The target was an archaeal Roadblock/LAMTOR2 domain-containing protein.

Target sequence: MWVTIAQQKLRSLMEDVMIGCGRWIEAIIIVSKDGSPMAYSANIDLEPDYVAAATSSIAGVTSSVLELLDSRGFDGIDIRLKEDRYLLLRSYESHYVVALTKPTPQLRFVNLALDACLSSGNEDV

Starting nanobody, numbered sequentially along the chain: QLQLVESGGGLVQAGGSMRLSCAASRNIKNLLMGWHRQAPGKQRELVAKIFSRNTDYADSVKGRFTISRDNTKNTVYLQMNSLKVEDTAVYYCAAIDFATEEEYWGQGTQVTVSS

Co-folded model of the target and the binder:
């Protein structure tokens, strides 16, 4: 299978997220903003195509609501779930990163790790 | 425990360059490393951070400062170019170990930029 520069970058991103906060992550998926799954890692069975499309829809509806409220776009979407779990959506270049946490995560460190992995910056070796 | 020791600070003229070093007492490969600074009478602010191959910078230093690291020497660097008087501060090295959820700080090194 051919591996593009973009696929290598997303694989590295996934590895970094898992190093930083993987102990708190039940599932994580990287999706293109058009709704295609690009990479995922999960402790649960999931259908990547359906999750990716649904993620794109959540982001699109959120943007539409914000426009109707004369607000800027969003930096991220955080949904607090039952059992003190979180669904965390973040923009990353032309993609979304969506993470489902385990119950009662150390959210400060999860957010620090996501921010560290998703920061824009110069590429280095 | 992790020990962090900054070095390389000193006096420099505006427009000049300086490189700070932060030596760590153990492997830094999977740590979030950063530089913060505190000017007299001001709150400490993040200057730059590096995790794996990702870097980020405060807006005030973008394009002038570069963070990098050498995992074989357990050392993080801050290359500061086109220095301004407002860059005068004590610069602190910091580390976050996500596995233990602990935060570590160095003692700081003074950087003074003269006009």
């Amino acid at each position: 299978m051919w591996v593009t520069i973009a696929q290598q970058k997303l694989r590295s991103l996934m590895e970094d997220v898992m190093i930083g906060c993987g102990r708190w992550i039940e599932a994580i998926i990287i999706v293109s903003k058009d709704g295609s799954p690009m990479a995922y890692s999960a402790n649960i069975d999931l259908e990547p195509d359906y999750v990716a499309a649904a993620t794109s829809s959540i982001a699109g509806v959120t943007s539409s609501v914000l426009e109707l409220l004369d607000s800027r776009g969003f930096d991220g979407i955080d949904i607090r779930l039952k059992e003190d779990r979180y669904l965390l959506l973040r923009s990353y270049e032309s993609h979304y990163v969506v993470a489902l946490t385990k119950p009662t995560p150390q959210l400060r460190f999860v957010n620090l790790a996501l921010d560290a992995c998703l920061s824009s910056g110069n590429e280095d070796v | 425990q992790l020990q962090l020791v900054e070095s390389g600070g000193g006096l420099v003229q505006a427009g000049g360059s300086m490189r700070l070093s932060c030596a760590a007492s153990r492997n830094i490969k999977n740590l979030l490393m950063g530089w913060h600074r505190q000017a007299p009478g001001k709150q400490r602010e993040l200057v730059a951070k590096i995790f794996s191959r990702n870097t980020d910078y405060a807006d005030s230093v973008k394009g002038r400062f570069t963070i990098s690291r050498d995992n074989t020497k357990n050392t993080v660097y801050l290359q500061m170019n086109s220095l301004k008087v407002e860059d005068t501060a004590v610069y602190y090295c910091a580390a976050i170990d996500f596995a233990t959820e602990e935060e570590y700080w160095g003692q700081g090194t003074q950087v003074t930029v003269s006009s």

All structures and outcomes described here were predicted, and none was measured.

## Variant 1

Lys29Arg + Thr100Asn left the nanobody a stronger predicted binder than the starting design. Neither lysine nor arginine at position 29 of CDR1 held a steady contact with the target. In CDR3, Asn100 grazed target Arg23 where threonine had made no lasting contact, and binder Glu101 exchanged its hydrogen bond to target Trp24 for packing. These small shifts did not readily explain the gain. Both changes were carried forward as the baseline.

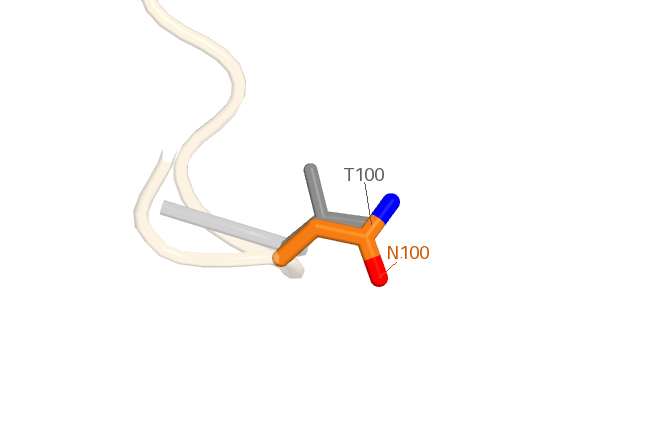
Thr100Asn, with the old side chain in gray and the new in orange; target residues, blue in other close-ups, were too distant to draw. The close-ups each come from a single predicted structure, whose polar contacts are dashed; the text counts only contacts that most of the models share.

## Variant 2

According to the model, Lys49Glu + Asn54Trp likely diminished binding greatly, and the baseline was kept. In CDR2, Lys49 had formed a salt bridge with target Asp115, whereas Glu49 only brushed Asp115 and Ala116. Trp54 gave up a hydrogen bond to the target Cys117 backbone, but lay against Leu13, Asp16 and Cys117 and hydrogen-bonded to Asp16. Reversing the charge opposite an aspartate was a plausible cause, although the changes were not separated.

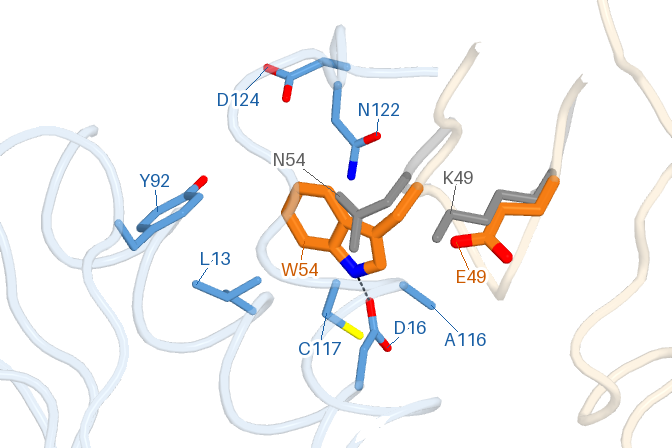
Lys49Glu + Asn54Trp, with target residues including Leu13, Asp16, Ala116 and Cys117.

## Variant 3

When Ala99Trp was assessed, the binder underperformed the baseline in the prediction. This CDR3 residue kept its backbone hydrogen bond to target Arg23, while the indole added packing against Gly22 and Arg23 and a hydrogen bond to the Ile19 backbone. The added contacts did not account for the poorer result, and the change was dropped.

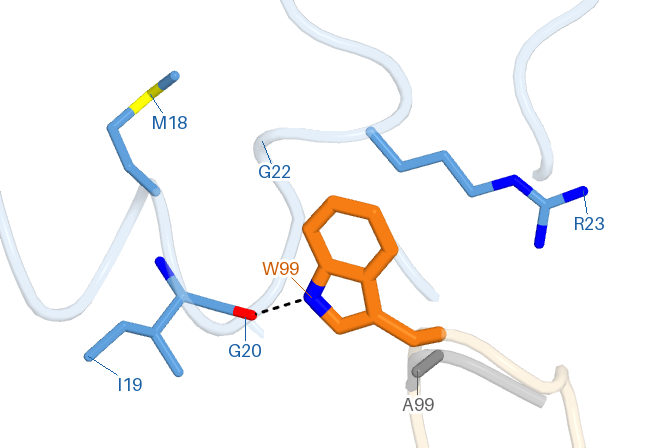
Ala99Trp beside target Met18, Ile19, Gly20, Gly22 and Arg23.

## Variant 4

As for Lys49Ala + Tyr57Gly, the nanobody was predicted to bind far worse, and neither change was kept. The model could no longer place it reliably on the target. Alanine could not supply the salt bridge from Lys49 to target Asp115. Binder Tyr57 had no steady target contact, but a flexible glycine there may have loosened CDR2, so either change could have contributed.

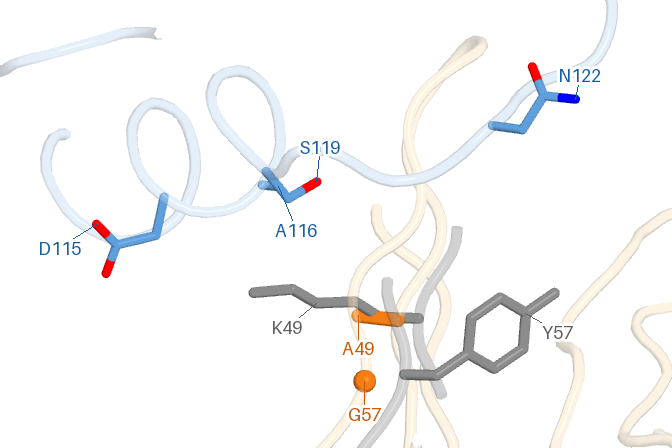
Lys49Ala + Tyr57Gly, shown with target Asp115, Ala116, Ser119 and Asn122.

## Variant 5

With Arg53Glu + Glu101Asp, the modelled association seemed to hold. Binder position 53 lost its hydrogen bond to target Ser12. The shorter Asp101 preserved the salt bridge with target Arg23 and the packing against Gln106 and Phe109, and it hydrogen-bonded to Trp24. Elsewhere, binder Asn54 gained a hydrogen bond to the target Ala116 backbone, and binder Phe51 lost contact with Gly20. Either acid therefore appeared workable at position 101. The baseline was unchanged.

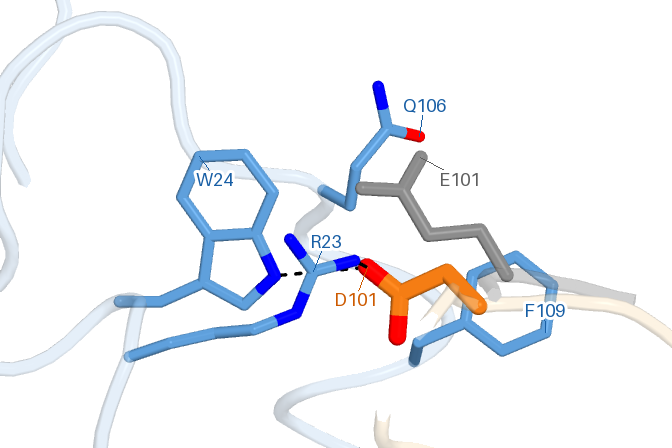
Glu101Asp among target Arg23, Trp24, Gln106 and Phe109.

## Variant 6

Computational evaluation placed Phe98Tyr far below the baseline, and it was discarded. Phe98 in CDR3 had rested against target Gly20, Phe109, Leu112 and Ala113, but the tyrosine variant had no dependable binding position. Because tyrosine differs only by a hydroxyl, this largely nonpolar site probably lacked the room or the hydrogen-bonding partner for that group.

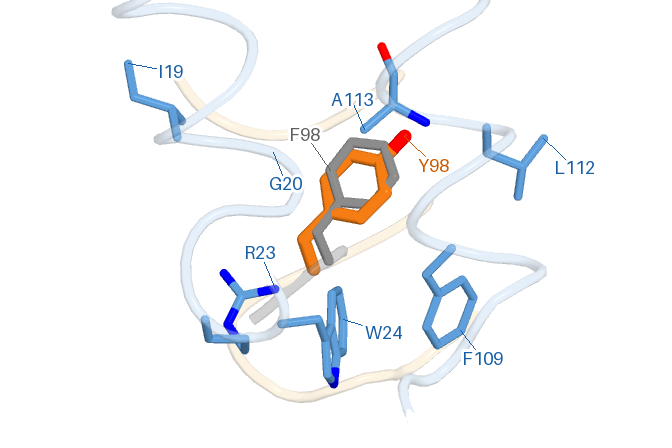
Phe98Tyr, with target residues including Gly20, Phe109, Leu112 and Ala113.

## Variant 7

Asn100Trp + Glu101Tyr left the nanobody a much weaker binder in the model. Trp100 found no lasting target contact. Tyr101 still lay against target Trp24, Gln106 and Phe109 and hydrogen-bonded to Arg23 and Trp24, but the salt bridge with Arg23 was gone. Together with the tolerance of Asp101, this suggested that negative charge mattered here, although a cost from Trp100 could not be excluded. The pair was not retained.

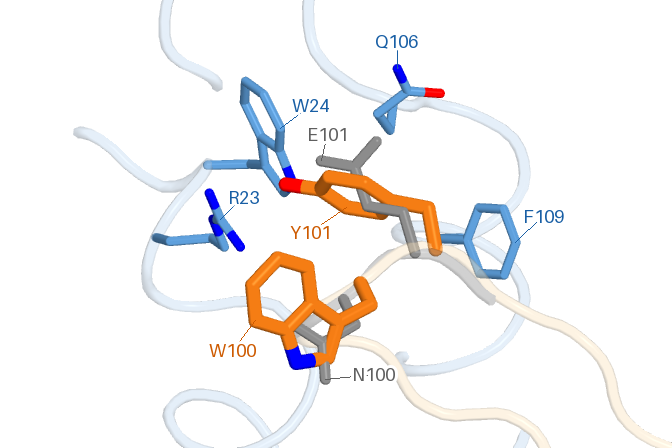
Asn100Trp + Glu101Tyr near target Arg23, Trp24, Gln106 and Phe109.

## Variant 8

The model indicated that Phe51Trp likely diminished binding, so phenylalanine stayed. Phe51 in CDR2 had contacted target Asp16, Gly20, Ala116 and Cys117. Tryptophan traded Asp16 for Ile19, while binder Asn30 lost its own contact with Ile19. The larger ring may have disturbed neighboring packing more than it added.

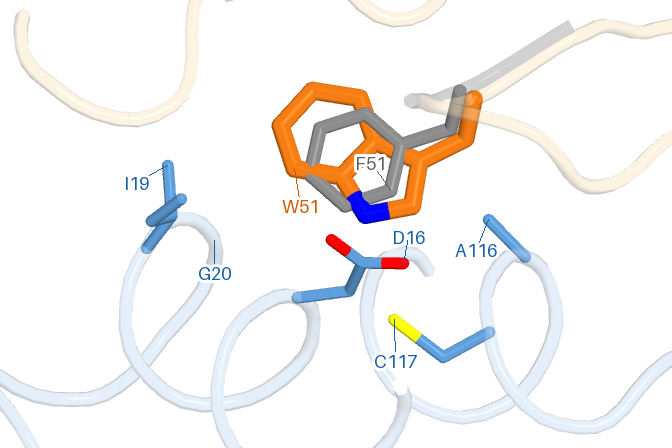
Phe51Trp with target Asp16, Ile19, Gly20, Ala116 and Cys117.

## Variant 9

On assessment of Tyr57Leu, the binder was predicted to perform like the baseline, which remained in place. Neither side chain made a steady target contact, and the only new contact was packing of binder Ser52 against target Asp16. An aromatic ring thus seemed unnecessary at position 57.

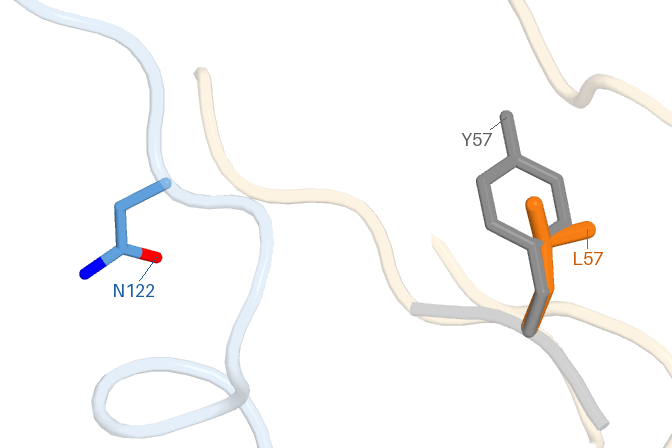
Tyr57Leu, shown with target Asn122.

## Variant 10

In the case of Ser52Tyr, the nanobody was expected to bind about as well as before. This CDR2 position exchanged a hydrogen bond to target Asp16 for packing against Asp16 and Ile19. Meanwhile, binder Asn30, Phe51 and Arg53 lost their contacts with target Ile19, Asp16 and Ser12, respectively. Gains and losses may have cancelled, and the change was not adopted.

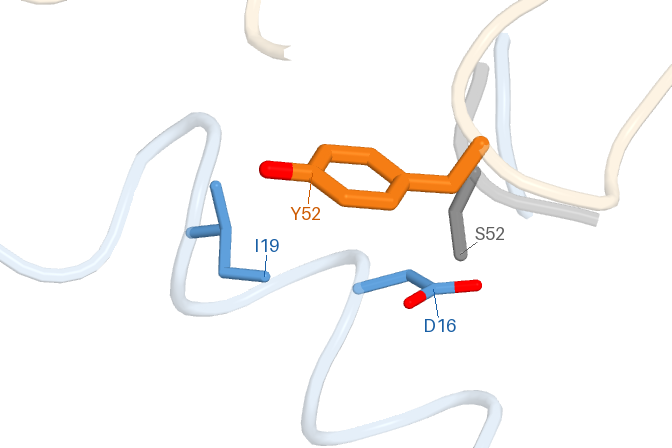
Ser52Tyr beside target Asp16 and Ile19.

## Variant 11

With Asn30Asp + Ile96Phe, the predicted association seemed to deteriorate sharply, and the baseline stood. Both positions kept their partners, target Ile19 for position 30 in CDR1 and target Phe109 and Leu112 for position 96 in CDR3. Although binder Leu32 gained contact with Leu112, binder Phe98 lost Phe109, and binder Glu103 lost its salt bridge with target Arg108. The bulkier Phe96 may have displaced its CDR3 neighbors, but the new charge on Asp30 could also have contributed.

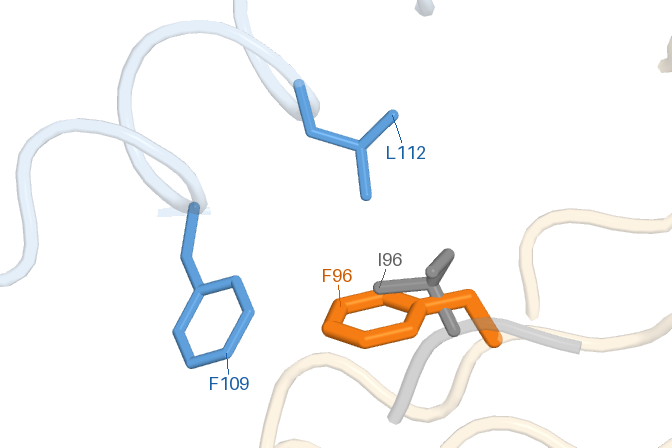
Ile96Phe against target Phe109 and Leu112.

## Variant 12

The calculation put Ser52Trp + Ile96Leu far below the baseline, and both were set aside. Trp52 replaced the hydrogen bond to target Asp16 with packing against Asp16 and Ile19, and binder Phe51 lost contact with Asp16, much as in the tolerated Tyr52 variant. Leu96 met the same target residues as isoleucine, Phe109 and Leu112. The contacts thus left the large loss unexplained; indole bulk and altered branching at position 96 were both possible causes.

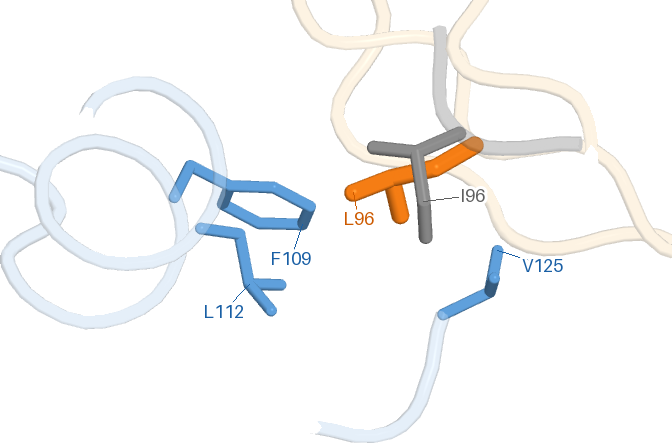
Ile96Leu with target Phe109, Leu112 and Val125.

## Variant 13

Asn54Tyr + Ala99Glu made the nanobody a stronger predicted binder, and this variant became the baseline. Tyr54 gave up the hydrogen bond to the target Cys117 backbone, spread over Leu13, Asp16 and Cys117, and hydrogen-bonded to Asp16. Glu99 kept the backbone hydrogen bond to target Arg23. The gain came despite binder Phe51 losing target Asp16 and Gly20, and binder Arg53 losing Ser12. Broader packing by tyrosine or an acid near Arg23 might have helped, although Glu99 formed no salt bridge.

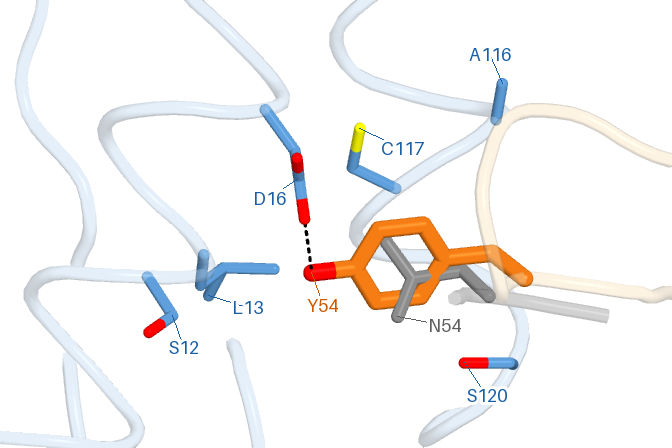
Asn54Tyr, with target residues including Leu13, Asp16 and Cys117.

## Variant 14

By the model's account, Leu32Tyr likely weakened binding, and leucine was kept. Both side chains at this CDR1 position touched target Leu112 and Ala116. Binder Phe51 and Tyr54 gained packing against target Gly20 and Ala116, respectively. However, binder Ile96 lost Leu112, and the hydrogen bonds from binder Asp56 to target Ser119 and from binder Glu101 to target Gln106 disappeared. The larger residue may have shifted how the loops sat on the target.

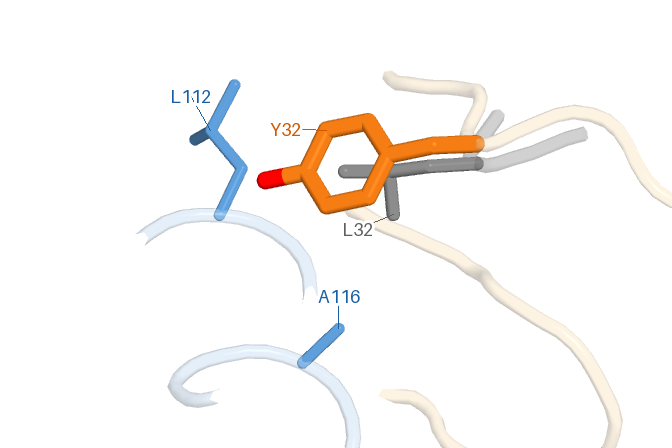
Leu32Tyr next to target Leu112 and Ala116.

## Variant 15

When Tyr54Asn + Asp56Asn was assessed, its computed performance matched the baseline, which was retained. Asn54 still hydrogen-bonded to target Asp16 and touched Cys117, but no longer reached Leu13. Asn56, also in CDR2, lost the hydrogen bond to target Ser119 and only skimmed the surface. Binder Phe51 picked up target Ile19 and Gly20, and binder Arg53 regained Ser12. Tyrosine was therefore dispensable in this setting, which cautioned against crediting it alone for the gain in variant 13.

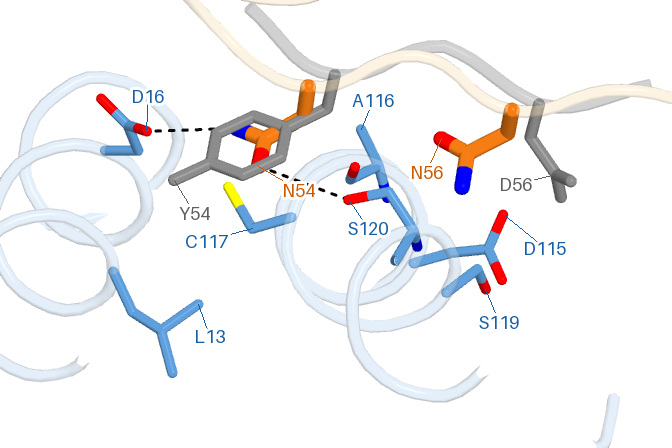
Tyr54Asn + Asp56Asn, with target residues including Leu13, Asp16, Asp115, Cys117 and Ser119.

## Variant 16

As for Tyr54Pro, predicted binding ended up far worse, with no reliable arrangement of the complex. Proline removed the ring that had lain against target Leu13, Asp16 and Cys117, along with the hydrogen bond to Asp16. Since the small asparagine had been tolerated, proline's constrained backbone and inability to donate a hydrogen bond were likelier causes than size. The change was rejected.

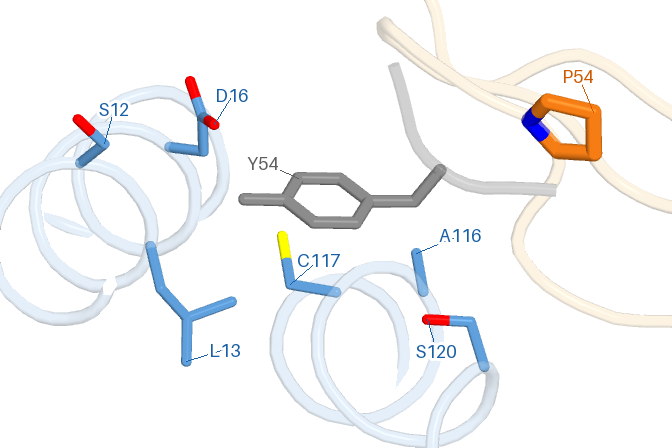
Tyr54Pro laid onto the earlier design's pose, with target residues including Leu13, Asp16 and Cys117.

## Variant 17

With Phe98Ile, the modelled association seemed to deteriorate severely, and the baseline was kept. Phe98 had nestled among target Gly20, Phe109, Leu112 and Ala113, with its backbone hydrogen-bonded to Arg23, whereas the isoleucine variant could not be positioned with confidence. Hydrophobicity alone appeared insufficient. Taken with Phe98Tyr, the result pointed to a site suited to a flat, unsubstituted aromatic ring.

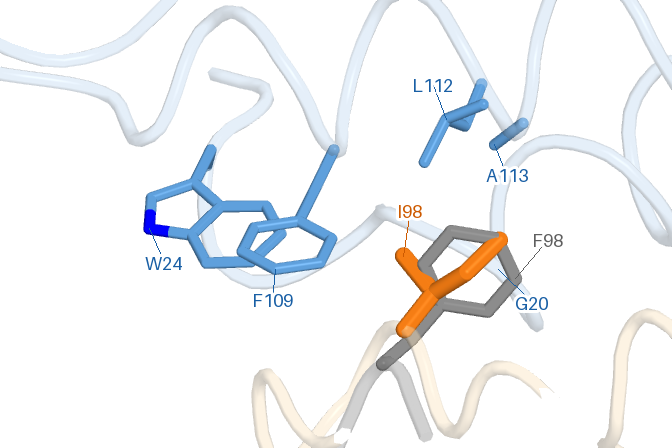
Phe98Ile with target Gly20, Trp24, Phe109, Leu112 and Ala113.

## Variant 18

Evaluation of Ser52Arg placed its predicted binding above the baseline, and the change was carried forward. In the preceding design, Ser52 had made only glancing contact with target Asp16. Arginine formed a salt bridge with Asp16 and lay along Asp16 and Ile19, with no contacts lost elsewhere. Tyrosine had reached the same residues in an earlier background without benefit, so the gain probably came from adding a complementary charge while leaving the neighbors undisturbed.

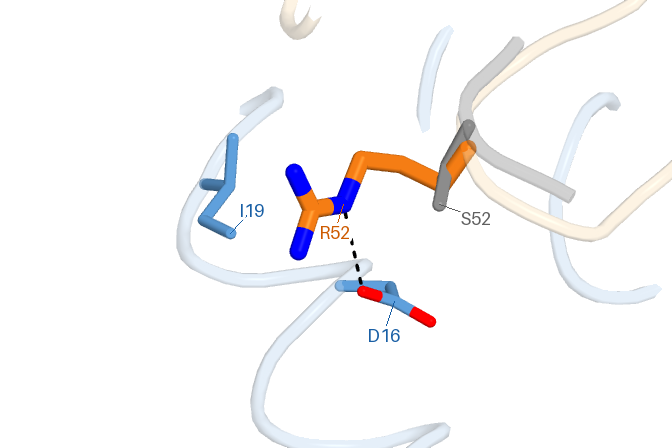
Ser52Arg beside target Asp16 and Ile19.

## Variant 19

Arg52Asp + Tyr54Ser left the nanobody a far weaker predicted binder, and neither change was adopted. Asp52 replaced the salt bridge with a negative charge close to target Asp16 and no longer reached Ile19. Ser54 lost tyrosine's packing and hydrogen bond, only brushing target Asp16, Ala116 and Cys117. Charge repulsion and reduced packing were both plausible contributors.

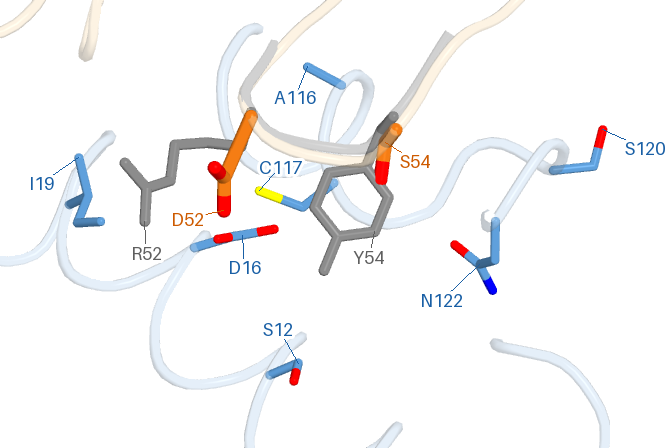
Arg52Asp + Tyr54Ser, with target residues including Asp16, Ile19, Ala116 and Cys117.

## Final design and predicted preferences

The best design was variant 18, which carried Lys29Arg + Ser52Arg + Asn54Tyr + Ala99Glu + Thr100Asn. It was predicted to bind far better than the starting nanobody, and its interface was modelled with confidence.

Final sequence: QLQLVESGGGLVQAGGSMRLSCAASRNIRNLLMGWHRQAPGKQRELVAKIFRRYTDYADSVKGRFTISRDNTKNTVYLQMNSLKVEDTAVYYCAAIDFENEEEYWGQGTQVTVSS

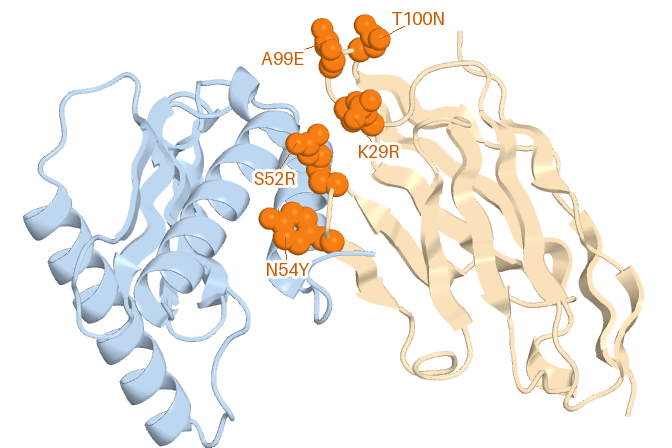
The final complex, with the target in pale blue, the binder in pale orange and the side chains that differ from the start as orange spheres.

The predictions favored a closely fitted nonpolar center on the target's helices. Binder position 98 called for phenylalanine against target Gly20, Phe109, Leu112 and Ala113. It was supported by binder Ile96 on target Phe109 and Leu112, binder Leu32 on Leu112, and binder Phe51 on Ala116 and Cys117.

Around this center, they favored complementary charges: binder Arg52 and Lys49 opposite target Asp16 and Asp115, respectively, and an acid at binder position 101 opposite target Arg23. Only Arg52 was established by a single change. Binder Glu103 paired with target Arg108 but was never varied. Position 54 suited tyrosine or asparagine, each able to donate a hydrogen bond, while positions 53 and 57 tolerated some substitution.

The predictions disfavored tyrosine or isoleucine at binder position 98, proline at 54, and enlargement to Tyr32, Trp51 or Trp99. Paired changes that removed Lys49, neutralized position 101, replaced Ile96 or put an acid at 52 also fared far worse. Overall, preserving the shape of the center and matching the surrounding charges was predicted to serve better than simply adding bulk.